The starting design is a 73-residue helical minibinder, modelled against a flavin reductase like domain-containing protein.

Target sequence: MGEALTAALAARSLKEQMEIGLRRLGKPVAVITCWDGERRWAKTATSVTDLSMDPPSLLICIDRQAGVYAPITRGANFCVNILHADQLAISEQCGGEERGEGRFREGRWDSAACGTPYLRGCEASFVCEYQTHMDHGTGAIIIGAVSEVQIGTGEVDPLIYVDGHYAHPATDL

Starting design: VLPPYTESQLQFFGGMLKGRSSPVVRRRERRYVKYRRRKARRAAGNDDDDVEDDEDEVDAQVEDLFAAAAALA

Here is the predicted structure of the unmutated complex.
Amino acid sequence: MGEALTAALAARSLKEQMEIGLRRLGKPVAVITCWDGERRWAKTATSVTDLSMDPPSLLICIDRQAGVYAPITRGANFCVNILHADQLAISEQCGGEERGEGRFREGRWDSAACGTPYLRGCEASFVCEYQTHMDHGTGAIIIGAVSEVQIGTGEVDPLIYVDGHYAHPATDL
Amino acid sequence: VLPPYTESQLQFFGGMLKGRSSPVVRRRERRYVKYRRRKARRAAGNDDDDVEDDEDEVDAQVEDLFAAAAALA
Repeated sequence: MGEALTAALAARSLKEQMEIGLRRLGKPVAVITCWDGERRWAKTATSVTDLSMDPPSLLICIDRQAGVYAPITRGANFCVNILHADQLAISEQCGGEERGEGRFREGRWDSAACGTPYLRGCEASFVCEYQTHMDHGTGAIIIGAVSEVQIGTGEVDPLIYVDGHYAHPATDL
Repeated sequence: VLPPYTESQLQFFGGMLKGRSSPVVRRRERRYVKYRRRKARRAAGNDDDDVEDDEDEVDAQVEDLFAAAAALA
């Protein structure tokens, strides 16, 4: 890893170096959903983390060009739907070229009492009340207070994204 | 009959073929093949999401997926 690797990385731009490094970060795959009072929106995302247990809170990062950005940063509630390894199709649907209701064709979608869509049968769904956001560069940090949780009934086997492809956790070594 | 799989899709399914097959992996593959079949029907203008799949065709296409994933490895 010494001088030769460092020199090779230095020949790339900083952005390229960061992209290479981020391939080594295994990330959960989620779908962020919201309802703006007229339309429901969905976006596949891999930047999700727990933030606090008191109060119960999650943090997500989304691209400011994503359809969910405007409604959520204007205060819409949102759901963080943690995908199961069986749900590759839903990840592709909500992260690809489909628009509008085309992002809801695959999957069993219900509405929370507040109108926020959530995915049945995923690992877990966290309905969040918008708390605050901060724009930074091309992205936004969004904090949500968790108000409802749906927990999957199957074995824990989340969909993962790492090194430019999907994966799932190994159960034996 | 189905469009070719991407390398990323084949790597995902190929990663589950190492070692032993399991009922969980088979269910996952069947679900994904059924999704691909629905998507293909929509692209051909046949927009009936209630069409039942021929389960033998699904099984054969699951074997095609396994074969393609194995060939990538």

All structures and outcomes here are computed predictions, not laboratory measurements.

Two binder helices meet the target. From helix 1, Phe12 nestles among target Leu88, Leu159, Tyr166 and Ala167. From helix 2, Tyr32 and Tyr35 lie against the target helix around Ala89, flanked by arginines that pair with acidic target residues. Each new design mutates the best one so far, called the template.

Phe13 to Val with Arg31 to Asn is predicted to be highly detrimental to binding. In the template, Phe13 rests on target Leu88 and Arg31 grazes target Asp86. The mutant has no reliable pose, so lost bulk, lost charge and poorer helix formation are all possible causes.

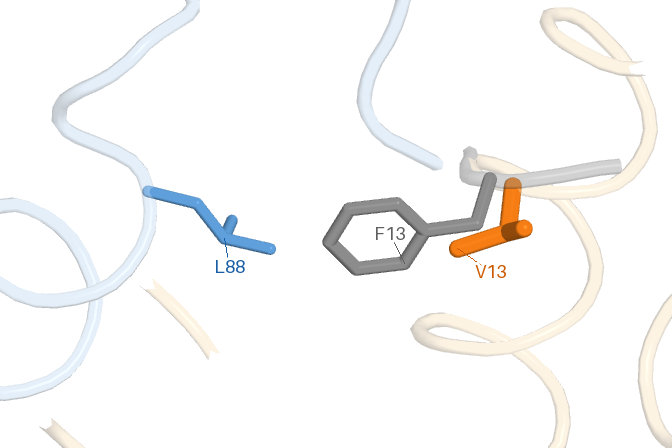
Phe13 to Val near target Leu88, overlaid on the template's pose, with the old side chain gray, the new one orange and target residues blue. The close-ups each come from a single predicted structure, whose polar contacts are dashed; the text counts only contacts that most of the models share.

The modelled interface for Arg27 to Val plus Arg28 to Ala is likely far worse than the template's. Arg27 has no lasting partner, but Arg28 forms salt bridges with target Asp86 and Asp157. Alanine cannot make these, which may explain why no convincing pose emerges.

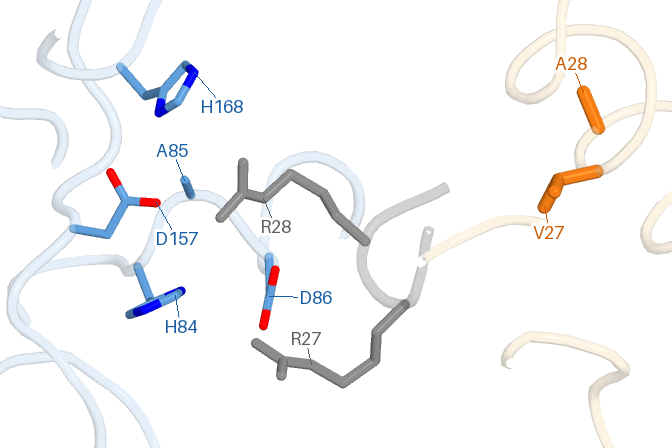
Arg28 to Ala and Arg27 to Val, overlaid near target Asp86 and Asp157.

Once Phe13 to Leu and Arg28 to Glu are made, the predicted interaction is severely undermined. Leucine offers target Leu88 less surface, and glutamate would bring negative charge beside two target aspartates. Repulsion is plausible, though the mutant's placement is uncertain.

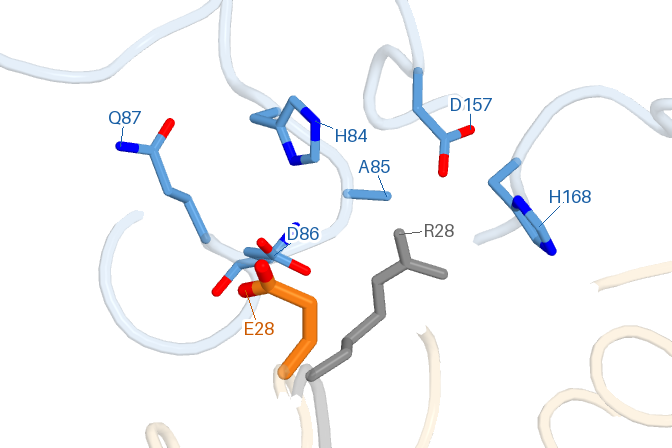
Arg28 to Glu, overlaid near target Asp86 and Asp157.

With Gln9 to Ile and Val24 to Tyr, the binder is expected to bind much less tightly. Isoleucine cannot reproduce Gln9's hydrogen bond to target Glu92, while tyrosine adds bulk at a helix 2 position that had no regular contact. Without a dependable pose, the cause stays open.

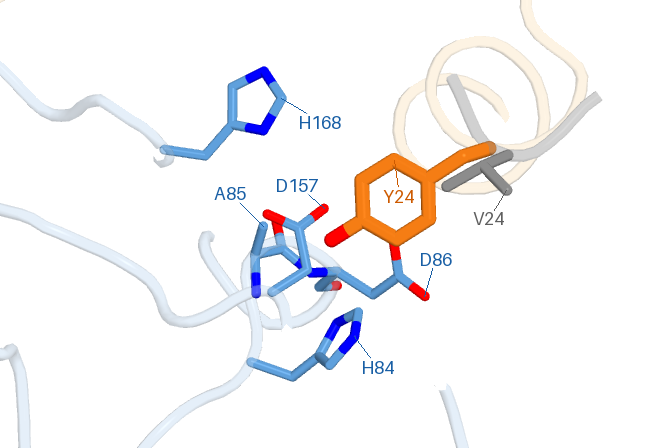
Val24 to Tyr, overlaid near target Asp86, Asp157 and His168.

For predicted binding, Phe12 to Leu with Arg28 to Lys is very harmful. Both look conservative, yet the binder finds no clear position. Leucine may underfill the patch around target Leu88 and Tyr166, and lysine may span the target aspartates less well than arginine's broad guanidinium group.

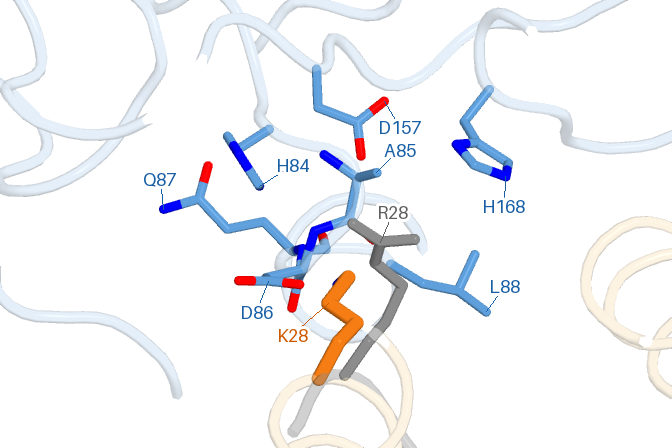
Arg28 to Lys, overlaid near target Ala85, Asp86 and Asp157.

Met16 to Gln with Glu29 to Ala gives a computed interface that is likely far better than the template's. Gln16 leans on target His168 as methionine did, and position 29 stays out of contact. Elsewhere, binder Ser8 meets target His165 while Phe13 eases off target Leu88. Glutamine may suit the polar histidine, or alanine may steady helix 2. This design becomes the template.

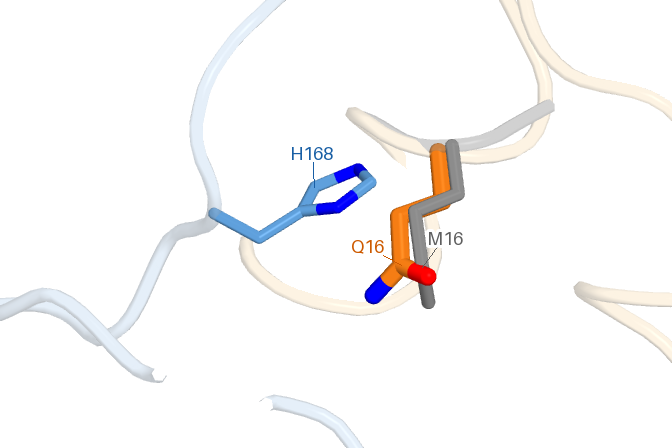
Met16 to Gln beside target His168.

After Gln11 to Met, Tyr35 to Arg, Lys39 to Arg and Ala68 to Arg, the modelled interaction is greatly weakened. In the template, Gln11 touches target His165, Tyr35 covers target Ala89 and Glu106, Lys39 pairs with target Glu97, and Ala68 has no partner. Losing the tyrosine ring could matter, but no trustworthy pose is available to check.

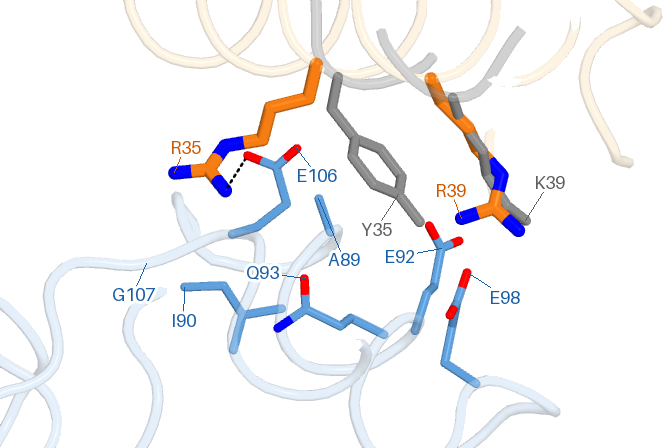
Tyr35 to Arg and Lys39 to Arg, overlaid near target Ala89, Glu98 and Glu106.

With Tyr5 to Phe and Gly19 to Asp, tighter binding is expected. Neither position holds a target contact before or after, so the contacts do not explain the gain. Replacing a flexible glycine in helix 1, or removing a loop hydroxyl, might settle the binder's own structure. Both mutations enter the template.

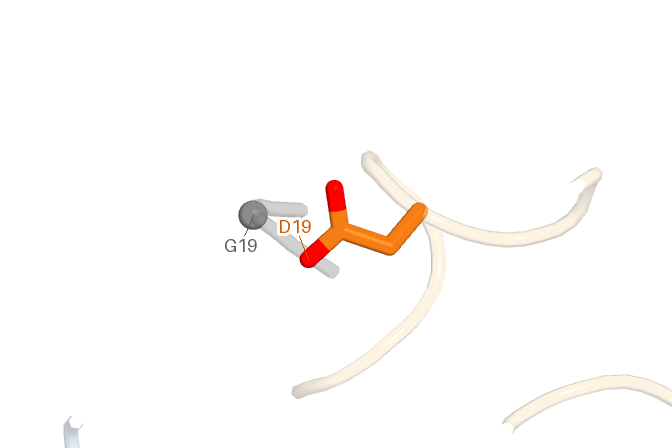
Gly19 to Asp, with the earlier binder overlaid on the new pose and no target residue close enough to draw.

Tyr32 to Phe with Arg42 to Glu is computed to be detrimental to binding. Phe32 keeps the packing against target Leu88, Ala89 and Glu92 but loses the hydrogen bond to Glu92. Glu42 turns an unfavorable approach to target Arg105 into a salt bridge, yet sits near the like-charged target Glu98. The missing hydroxyl or the new repulsion may outweigh that bridge.

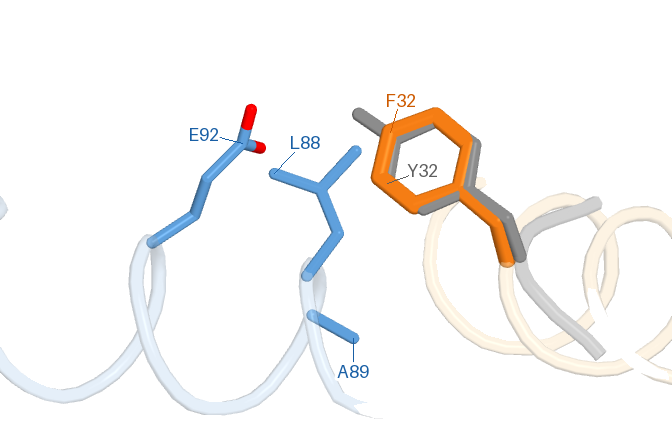
Tyr32 to Phe against target Leu88, Ala89 and Glu92.

The predicted interface for Gln11 to Arg plus Asp64 to Glu is likely on a par with the template's. Arg11 still touches target His165, adding a hydrogen bond to it and a salt bridge to target Asp163, but nearby target Arg23 may offset these. Position 64, in helix 3, remains unengaged. Neither mutation is kept.

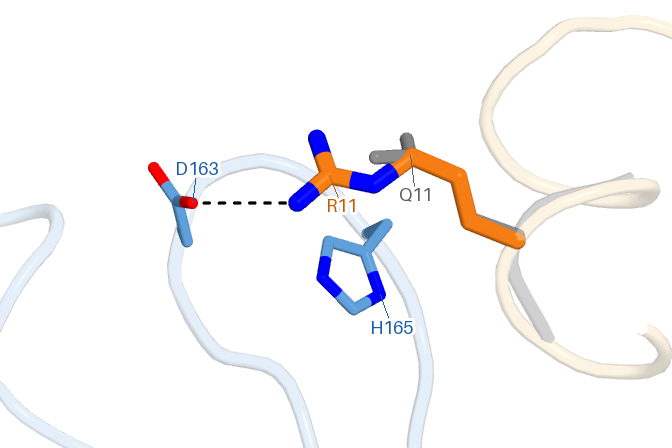
Gln11 to Arg beside target Asp163 and His165.

Once Lys18 to Arg, Ser22 to Leu, Arg36 to Leu and Ala68 to Glu are made, the predicted interaction is strengthened. None contacts the target consistently, so the effect appears indirect. Binder Gln16, Asp19 and the Gly15 backbone gain hydrogen bonds to target His168. Meanwhile, Gln9 loses its bond to target Glu92, and Arg28 gives up packing with target Ala85 and its salt bridge to Asp86. All four mutations are carried forward.

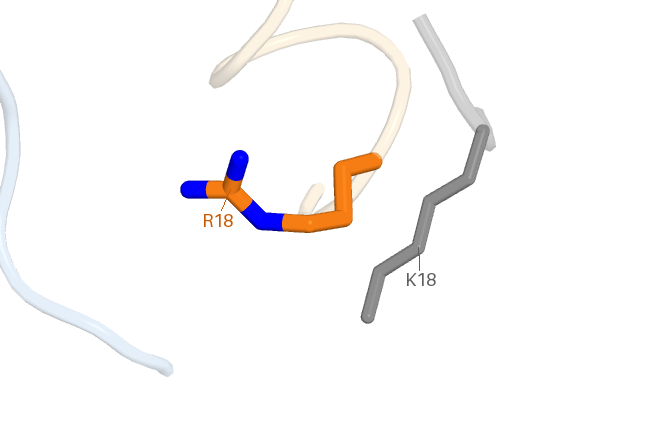
Lys18 to Arg, with no target residue near enough to show.

With Gln11 to Met and Phe13 to Trp, the binder is expected to bind about as tightly. Methionine takes over the contact with target His165. Tryptophan reaches target Leu88, which Phe13 now only brushes, while Phe12 loses touch with target Ala85. These changes seem tolerated without benefit, and the template stands.

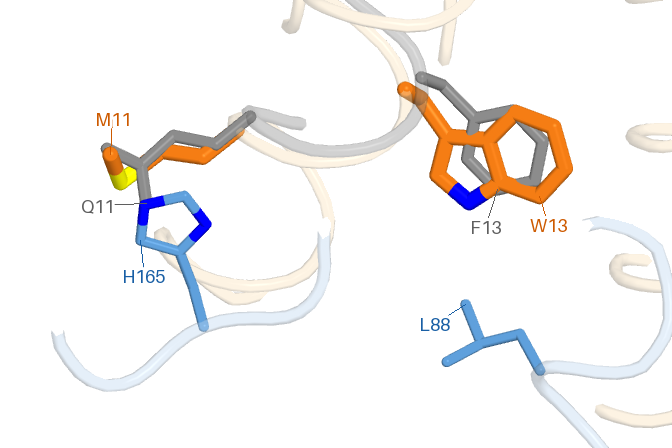
Gln11 to Met and Phe13 to Trp beside target His165 and Leu88.

For modelled binding, Gln16 to His with Arg28 to Lys is strongly detrimental. The template's Gln16 hydrogen-bonds to target His168, and Arg28 pairs with target Asp157. The mutant cannot be placed reliably. Lys28 again accompanies a large loss, suggesting that positive charge alone is insufficient, although it is never tested by itself.

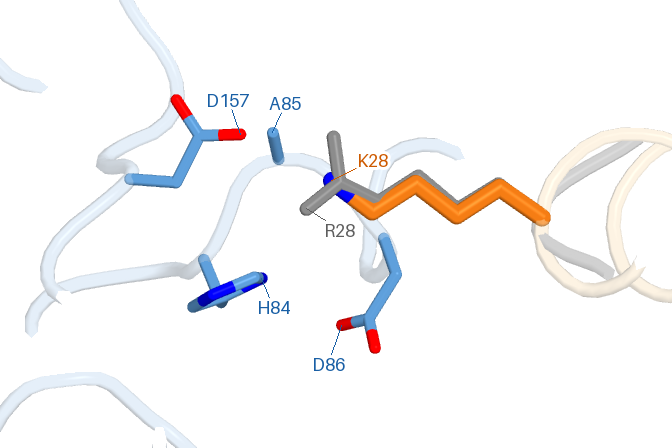
Arg28 to Lys, overlaid near target Asp86 and Asp157.

Asp19 to Arg, Arg20 to Phe, Tyr32 to Gln and Arg38 to Leu give a computed interface that is likely much poorer than the template's. All four originals make polar contacts: Asp19 with target His168, Arg20 with target Asp157 and the Pro169 backbone, Tyr32 with target Glu92, and Arg38 with target Glu106. Disrupting them together probably explains the lack of a settled pose.

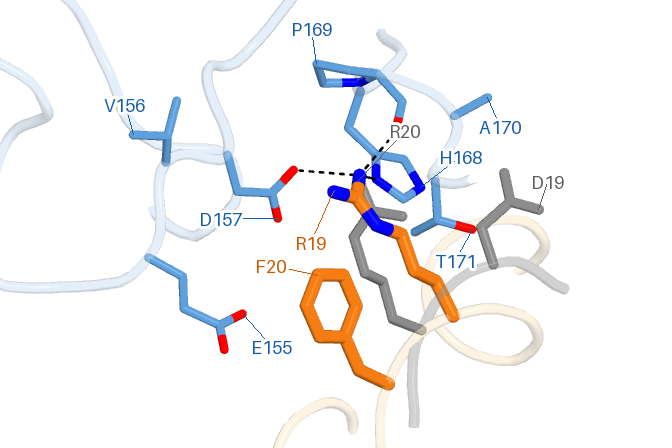
Asp19 to Arg and Arg20 to Phe near target Asp157, His168 and Pro169.

After Phe5 to Tyr and Phe66 to Tyr, the predicted interaction is sharply undermined. Neither site engages the target before or after, yet binder Gly15, Gln16 and Asp19 lose their hydrogen bonds to target His168, and Arg28 regains its earlier contacts with target Ala85 and Asp86. The added hydroxyls may disturb the binder's internal packing and shift helix 1.

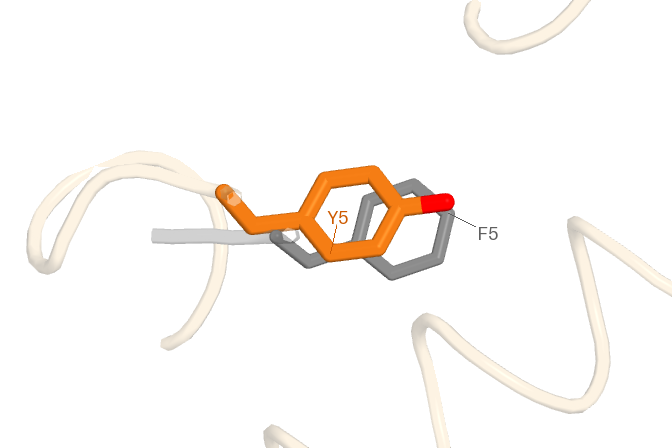
Phe5 to Tyr, with no target residue within drawing range.

With Phe12 to Leu, Gly15 to Pro, Gln16 to Met and Tyr32 to Arg, far weaker binding is expected. The mutations remove both rings packed against target Leu88 and alter two partners of target His168. Proline also tends to break helices. No credible pose remains, and the individual effects cannot be separated.

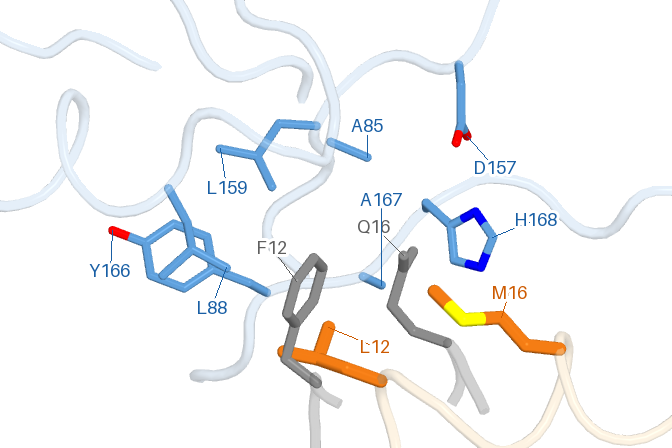
Phe12 to Leu and Gln16 to Met near target Leu88, Tyr166 and His168.

The best design overall carries Tyr5 to Phe, Met16 to Gln, Lys18 to Arg, Gly19 to Asp, Ser22 to Leu, Glu29 to Ala, Arg36 to Leu and Ala68 to Glu. It has a confidently modelled interface and is predicted to bind far better than the start.

Final design: VLPPFTESQLQFFGGQLRDRSLPVVRRRARRYVKYLRRKARRAAGNDDDDVEDDEDEVDAQVEDLFAEAAALA

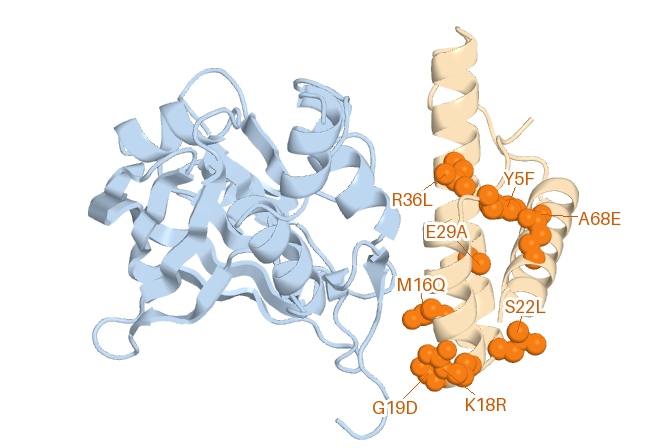
The final complex, with the target pale blue, the binder pale orange and side chains that differ from the start as orange spheres.

Against this target, the predictions favor an aromatic center: binder Phe12 in the patch formed by target Leu88, Leu159 and Tyr166, and Tyr32 and Tyr35 over target Ala89, with the Tyr32 hydroxyl reaching target Glu92. They favor hydrogen-bonding partners for target His168, supplied by Gln16, Asp19 and the Gly15 backbone. Around these, binder arginines at 20, 28, 31 and 38 complement target Asp157, Asp86 and Glu106. Position 11 is more forgiving, accepting glutamine, arginine or methionine.

The predictions disfavor designs that replace Arg28, shrink Phe12 or Phe13, or give up either interface tyrosine, though each warning rests on combined mutations. Positions outside the interface also deserve care: most retained mutations lie there, and adding hydroxyls to Phe5 and Phe66 together is enough for a large predicted loss.